# Replacements in a minibinder against a Sphingomonas GAF domain-containing protein

The target is a GAF domain-containing protein from Sphingomonas.

Target sequence: MAVAASGLIDSHRDPRLMALAKRTRVTLHAQWAGVTVISAESQHVIAASGGMLGIYRRSTSISSYVVNAPDAPFVVLDASKDERLAGSPFVYDGLIRFYAGVAFRDRDGHALGALCITDAEPRDSFSDEEIALLTAFAGEVVA

Starting binder sequence: DFLDLLRRKYPLEGTVYVTKRELVRAIERKVDEDGAVLVQQSEDDPNRWWVVFLKRGRTKLYEVQLVPN

Computed backbone of the complex, before any changes:
């Protein structure tokens, strides 16, 4: 935990990942985009555009749903209506209503985390074309 | 922008002056308490950070000025 939290302060500014987060956010018209790494116990937002980096318990992480079933995107059009997310302080406080995330993988194919976007307002839809764009950006995380 | 949303929603609790080591320990403690911690470094001053301790019903926003160890 100490090394991960120190890394949040010291290594949060990987320029390539920051630029990728920005391209993701702008292309998909999101308020926030982030590259998150998921461990057994916690989530670490290691790059972001439109807002903050962070660290949270895995139990409060929306991106844990992506890593737990990494072969499919995880899309929530309105998190206030999703009982799975009721425990999230981001949803409770009204900071996230729309979430979309896609897993990124190491060279051995293991899901390491998610590339995700969020809005504070719900969306009416998230199309197959938008999912394909998010998936393509997720493929660039490790490359 | 999440920081802009948080600043509209929560008053600034204040400015705290801590070493980097003290900030890291505070973050780890809050996460161990099932909280979430959000951070954003100032563009103008690498030692100035916005830090949010997000917990259901108890979210707090701080400005942090890092000081030497």
């Amino acid at each position: 935990m100490a090394v991960a939290a120190s890394g949040l302060i010291d290594s949060h500014r990987d320029p390539r990942l920051m630029a990728l987060a920005k391209r993701t956010r702008v292309t998909l018209h999101a308020q926030w985009a982030g590259v998150t790494v998921i461990s057994a116990e916690s989530q670490h937002v290691i790059a972001a555009s439109g807002g903050m980096l962070g660290i949270y318990r895995r139990s409060t992480s929306i991106s844990s749903y992506v890593v737990n079933a990494p072969d499919a995107p995880f899309v929530v059009l309105d998190a206030s209506k999703d009982e799975r997310l009721a425990g999230s302080p981001f949803v409770y406080d009204g900071l996230i209503r729309f979430y979309a995330g896609v897993a990124f993988r190491d060279r051995d194919g293991h899901a390491l985390g998610a590339l995700c976007i969020t809005d504070a307002e719900p969306r009416d839809s998230f199309s197959d074309e938008e999912i394909a764009l998010l998936t393509a950006f997720a493929g660039e995380v490790v490359a | 922008d999440f920081l802009d949303l948080l600043r509209r929603k929560y008053p600034l609790e204040g400015t705290v002056y801590v070493t980097k080591r003290e900030l890291v320990r505070a973050i780890e403690r809050k996460v161990d308490e099932d909280g979430a911690v959000l951070v954003q470094q100032s563009e103008d001053d690498p030692n100035r950070w916005w830090v949010v301790f997000l917990k259901r019903g108890r979210t707090k926003l701080y400005e942090v000025q890092l000081v030497p160890n």

All structures and effects are computed rather than measured, each effect coming from a comparison of predicted interfaces.

## L to W at position 54

The starting binder is the first template, the best design so far on which replacements are made. This design changes L to W at position 54, in strand 3, where leucine rests against target P89, F90 and L95. The predicted effect is negative. W54 keeps only P89, which binder R56 stops touching. The indole is probably too bulky for this hydrophobic patch.

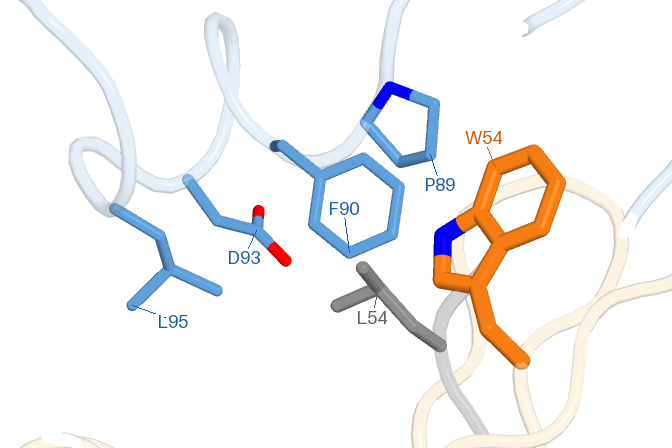
L to W at position 54, with the old side chain gray, the new one orange, and target P89, F90, D93 and L95 blue. Each close-up shows one of several predicted models, with close polar atoms joined by dashes; the discussion ignores those that don't recur across predictions.

## K to R at position 9

K to R at position 9 alters a helix 1 lysine that lies against target D93 and hydrogen bonds to its backbone. The predicted effect is neutral, and the template stays. R9 gives up the packing but keeps the bond, suggesting that either long, basic side chain serves.

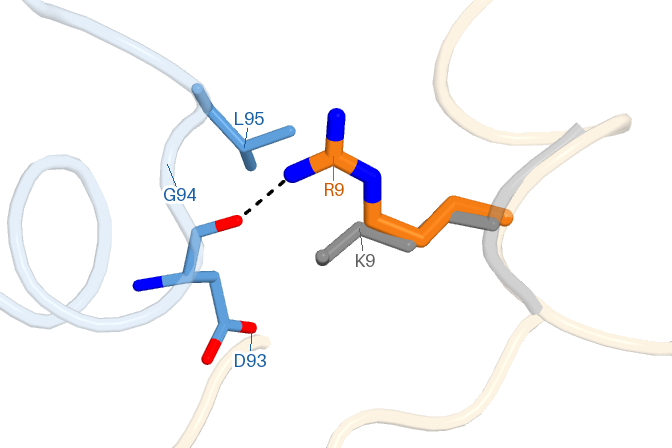
K to R at position 9, beside target D93, G94 and L95.

## L to S at position 3, L to Y at position 23, R to N at position 56

This design combines L to S at position 3, L to Y at position 23 and R to N at position 56. In the template, L3 touches target M52, L23 touches target I9, and R56 meets target P89 and Y92. Together they have a strongly negative predicted effect. The binder cannot be placed reliably, so no new contacts can be read and no single replacement can be blamed.

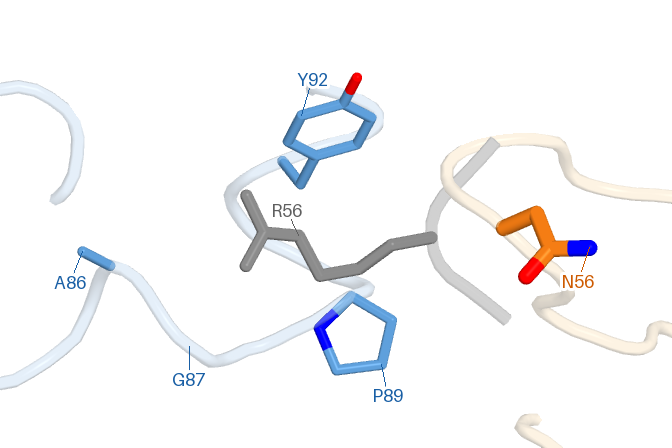
R to N at position 56, overlaid on the template's pose, with target A86, G87, P89 and Y92.

## V to L at position 39

V to L at position 39 enlarges a strand 2 residue that contacts target L8 and L53 and pairs with the backbone of the latter. The predicted effect is negligible. L39 retains the backbone hydrogen bond and the L8 contact, which may be enough, although packing against L53 goes and binder R56 leaves target P89.

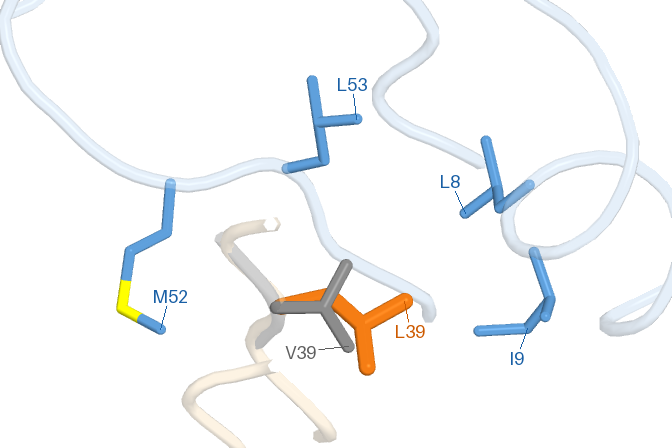
V to L at position 39, near target L8, I9, M52 and L53.

## V to R at position 52

In strand 3, V to R at position 52 replaces a valine that sits against target M52. The predicted effect is strongly negative, and the model finds no dependable arrangement of the complex. A long, charged side chain is probably hard to accommodate where a small one meets a nonpolar surface.

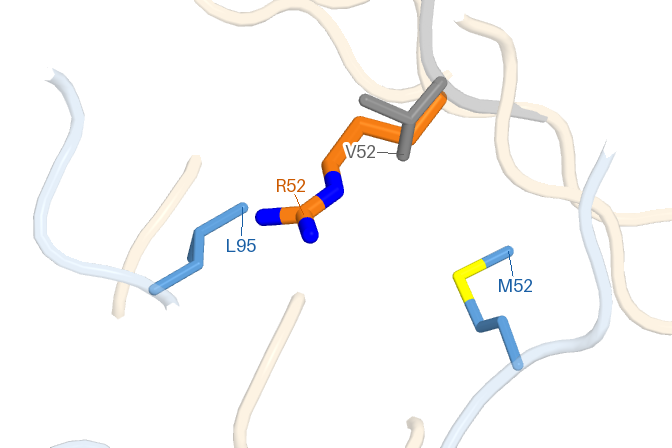
V to R at position 52, with target M52 and L95.

## E to R at position 28

E to R at position 28 reverses a charge in helix 2, where glutamate touches target A2 and A5 and hydrogen bonds to the A2 backbone. The prediction is essentially unchanged. R28 keeps only A5, while binder K20 gains packing against target D10. The bond to A2 appears dispensable.

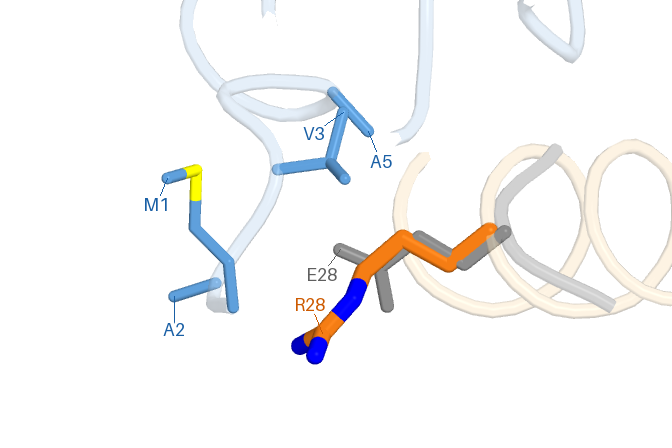
E to R at position 28, beside target M1, A2, V3 and A5.

## L to P at position 38

L to P at position 38 affects a strand 2 leucine lying among target M52, Y56 and F90. Here the predicted effect is negative. P38 loses Y56, binder F2 and L54 both leave target L95, and F2 loses its bond to target G50. New contacts with target M52, R57 and T60 form elsewhere. Proline has a short reach and a constrained backbone, and plausibly shifts how the binder sits.

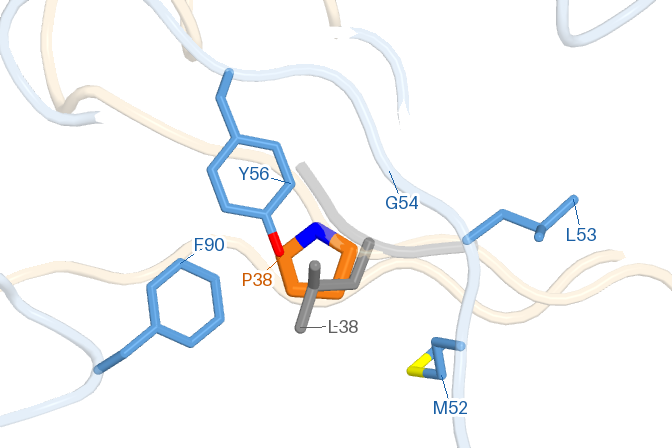
L to P at position 38, with target M52, Y56 and F90.

## E to Y at position 28, D to L at position 34, R to P at position 56

The replacements are E to Y at position 28, D to L at position 34 and R to P at position 56. Beforehand, E28 contacts target A2 and A5, D34 grazes target R57 and T60, and R56 rests on target P89 and Y92. The combination has a negative predicted effect. Y28 lies against target M1 and A2 without the earlier hydrogen bond, L34 only grazes R57, and P56 keeps both partners. Binder L54 loses target L95, but the cause cannot be traced to one replacement.

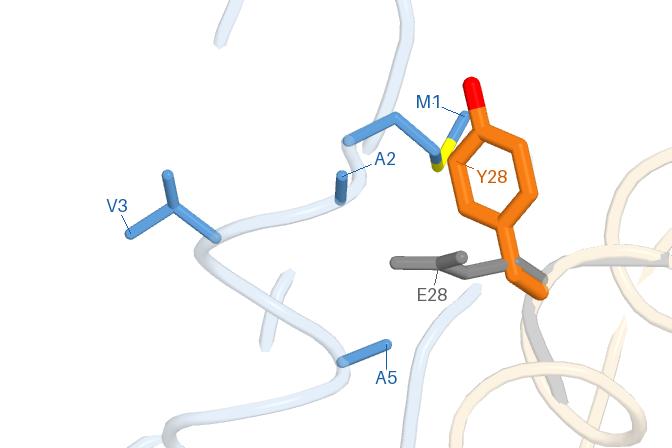
E to Y at position 28, near target M1, A2, V3 and A5.

## F to M at position 2

F to M at position 2 changes a helix 1 residue that touches target L95 and shares a backbone hydrogen bond with target G50. The predicted effect is positive, and this design becomes the template. M2 loses that bond but reaches target W32 as well as L95, and binder L54 gains a contact with target D93. Flexible methionine may follow this hydrophobic surface more closely than a rigid ring.

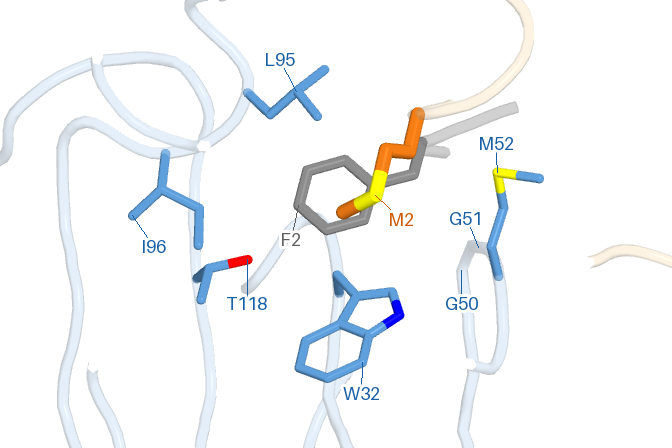
F to M at position 2, with target W32, G50, M52 and L95.

## R to I at position 56

On the template carrying M2, R to I at position 56 replaces a loop arginine that leans on target P89 and Y92. The predicted effect is neutral, so arginine stays. I56 holds both contacts, suggesting that they depend on nonpolar packing more than on charge.

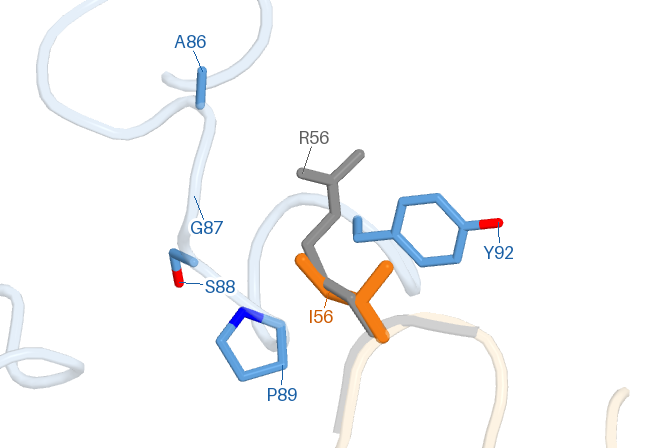
R to I at position 56, beside target P89 and Y92.

## S to G at position 42

S to G at position 42 removes a loop side chain with no consistent target contact. There is no appreciable predicted effect. G42 also stays clear of the target, which probably explains the tolerance.

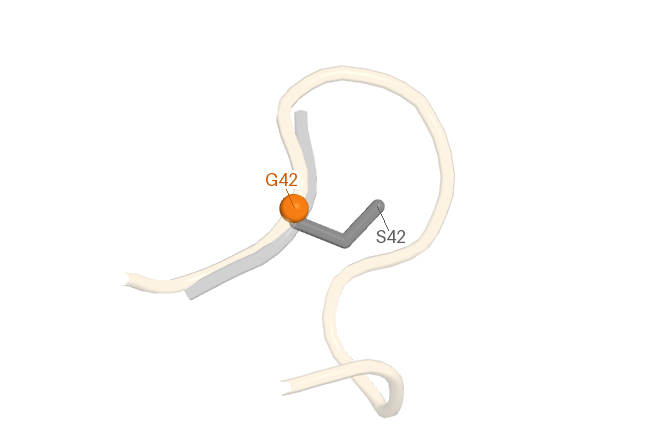
S to G at position 42, with no target residue near enough to draw.

## D to H at position 1, K to F at position 20, L to F at position 54

This design joins D to H at position 1, K to F at position 20 and L to F at position 54. D1 brushes target G50, K20 touches target I9 and forms a salt bridge with D10, and L54 covers target P89, F90, D93 and L95. The predicted effect is negative.

H1 has no stable partner, F20 lies against target S6, I9 and D10 without the salt bridge, and F54 loses D93. Helix 1 contacts rearrange, and binder V24 leaves target I9. The missing charge pair may contribute, although no design isolates it.

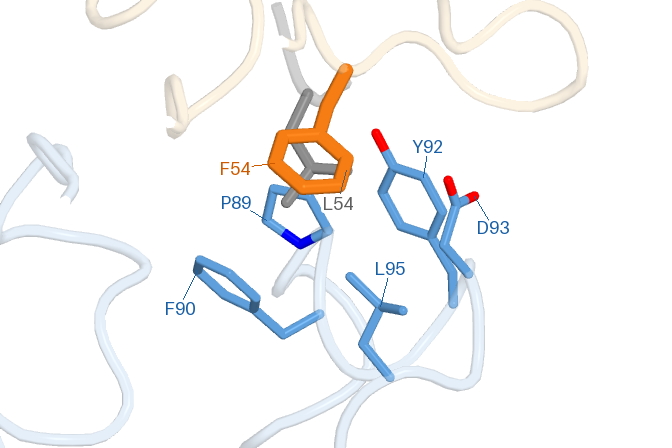
L to F at position 54, with target P89, F90, D93 and L95.

## E to R at position 33

E to R at position 33 alters a helix 2 residue in marginal contact with target R57. The predicted effect is neutral. R33 makes no lasting contact, so this position seems too peripheral for its charge to matter.

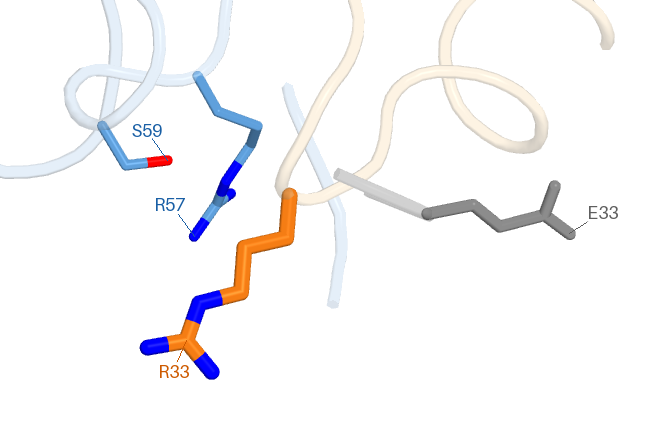
E to R at position 33, with the template overlaid on the new pose, near target R57 and S59.

## W to Y at position 49

W to Y at position 49 shrinks a strand 3 aromatic residue that rests on target I9. The predicted effect is negligible, and tryptophan is retained. Y49 still touches I9 and adds a hydrogen bond to its backbone, perhaps offsetting the smaller ring.

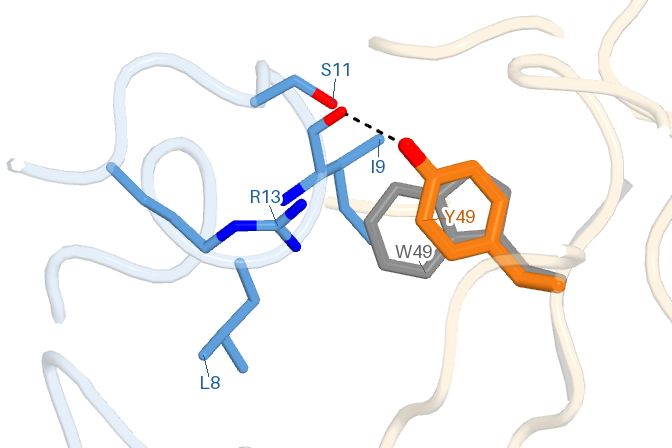
W to Y at position 49, beside target L8, I9, S11 and R13.

## L to T at position 38, V to Y at position 39, W to F at position 49

L to T at position 38, V to Y at position 39 and W to F at position 49 all fall in the binder's sheet. L38 contacts target M52, Y56 and F90, V39 contacts target L8 and L53, and W49 contacts target I9. A large negative effect is predicted.

T38 loses Y56 but hydrogen bonds to the target L53 backbone. Y39 adds target G54 and a bond to the L8 backbone, while F49 scarcely reaches I9. Binder D32 gains a salt bridge with target R57, but binder V52 leaves target M52 and binder L54 leaves target D93 and L95. The new polar contacts apparently cannot repay the lost packing, though each replacement's share is unknown.

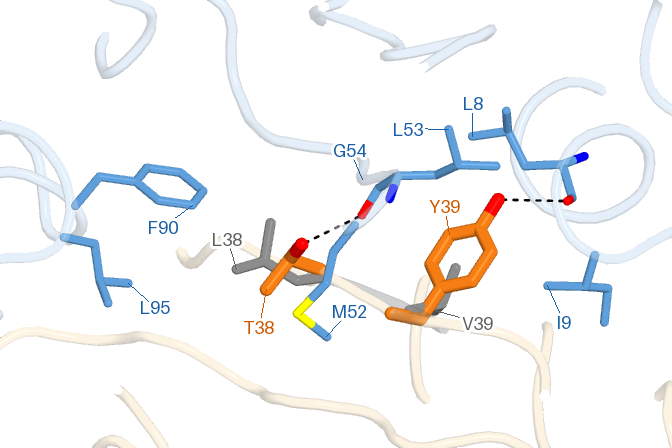
V to Y at position 39 and L to T at position 38, with target L8, M52, L53, G54 and F90.

## L to Y at position 38

L to Y at position 38 puts an aromatic ring where leucine meets target M52, Y56 and F90. The predicted effect is strongly negative. Y38 keeps M52 and F90 but exchanges Y56 for target L53 and G54. Taken with the proline and threonine designs, this suggests a site suited to the size and nonpolar character of leucine.

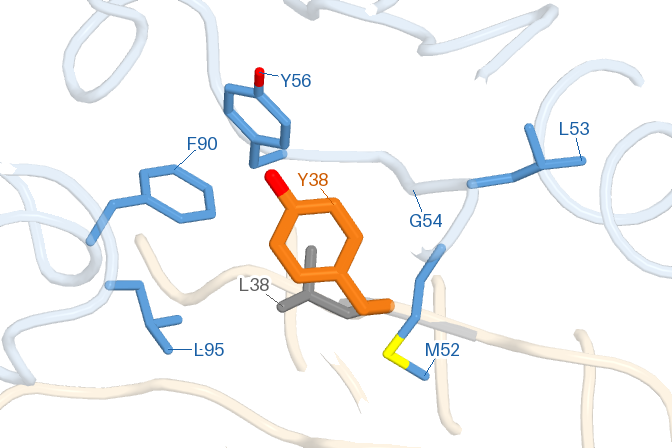
L to Y at position 38, among target M52, L53, G54, Y56 and F90.

## E to Q at position 22, G to Y at position 35, R to I at position 56

This design makes E to Q at position 22, G to Y at position 35 and R to I at position 56. E22 has no regular target partner, the loop residue G35 shares a backbone hydrogen bond with target R57, and R56 touches target P89 and Y92. The predicted effect is strongly positive, and all three replacements join M2 in the template.

Q22 remains without a partner, Y35 loses the backbone bond and only skims target I55 and Y56, and I56 keeps both contacts. Binder L38 leaves target Y56, and binder L54 and T59 lose target D93. These contacts do not explain the gain. Because I56 alone is neutral, Q22, Y35 or some combination of the three is probably responsible.

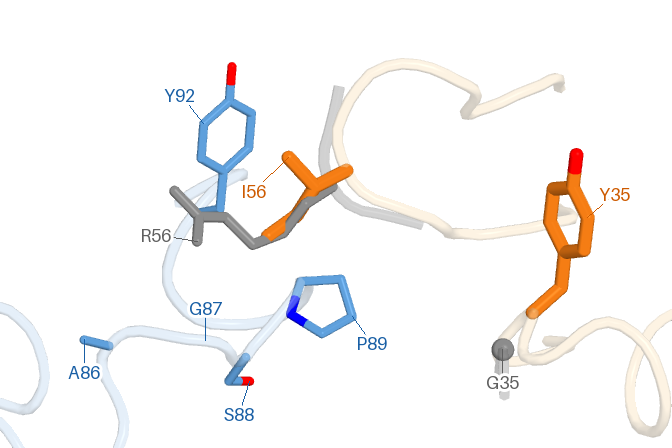
R to I at position 56 and G to Y at position 35, with target A86, G87, S88, P89 and Y92.

## L to I at position 54

On the new template, L to I at position 54 moves the branch point of a side chain touching target P89, F90 and L95. The predicted effect is neutral, and leucine stays. Binder I54 and L5 both lose target L95. Hydrogen bonds appear from binder M2 to target G50 and from binder K9 and T59 to target D93, and may compensate.

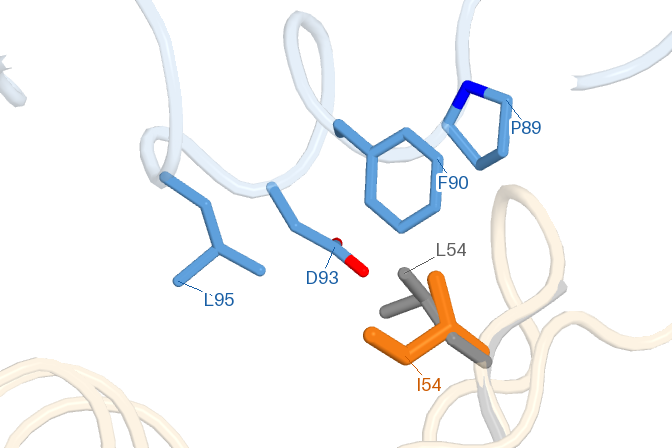
L to I at position 54, near target P89, F90, D93 and L95.

## L to H at position 23

L to H at position 23 replaces a helix 2 leucine that lies against target I9. The predicted effect is large and negative. H23 still touches I9, but farther along the helix, E28 loses its hydrogen bond to the target A5 backbone and V31 leaves target V3. A polar ring in this hydrophobic position may disturb the seating of the helix.

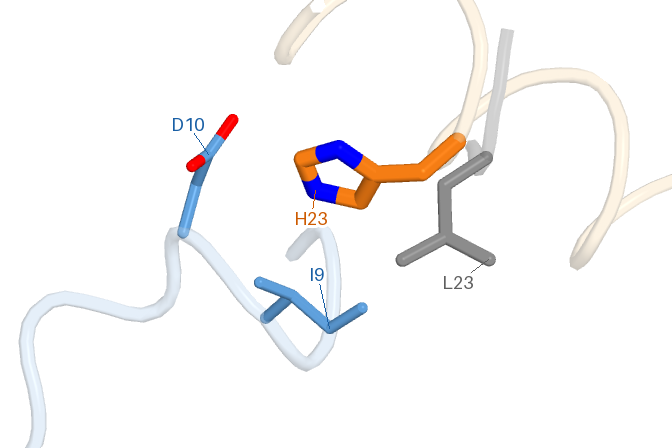
L to H at position 23, beside target I9 and D10.

## The overall best design

The best design carries F to M at position 2, E to Q at position 22, G to Y at position 35 and R to I at position 56. Relative to the starting binder, the predicted effect is strongly positive, and the interface is modelled with confidence.

Best binder sequence: DMLDLLRRKYPLEGTVYVTKRQLVRAIERKVDEDYAVLVQQSEDDPNRWWVVFLKIGRTKLYEVQLVPN

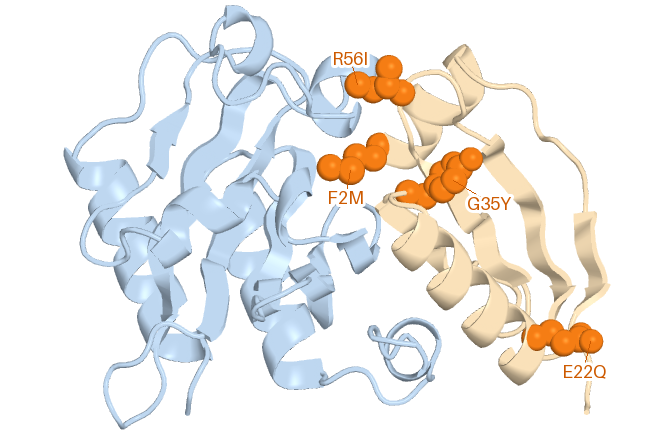
The whole complex, with the target pale blue, the binder pale orange and the side chains that differ from the start as orange spheres.

## What the predictions favor against this target

The predictions favor a binder strand that pairs with the target backbone, V37 with target I55 and V39 with target L53, surrounded by closely fitting nonpolar side chains. Binder L38, V52 and L54 together cover target M52, P89, F90 and L95. Leucine fares best at position 38, valine or leucine serves at 39, and leucine or isoleucine at 54. At position 2, methionine is preferred to phenylalanine and reaches target W32.

A second hydrophobic patch, around target A5 and I9, is met by binder L23, V24, I27 and position 49, where tryptophan and tyrosine perform alike. Polar contacts border these patches: binder K9 and Y10 with target D93, binder K20 with target D10, and binder D32 and D34 with target R57. Positions 9, 28, 33, 42 and 56 each tolerate the single replacement tried. Q22, Y35 and I56 are favored as a set.

The predictions disfavor arginine at binder position 52, histidine at 23, proline or tyrosine at 38, and tryptophan at 54. The likely lesson is to avoid charge, polar rings and excess bulk at these hydrophobic positions, since added hydrogen bonds do not by themselves make a design better.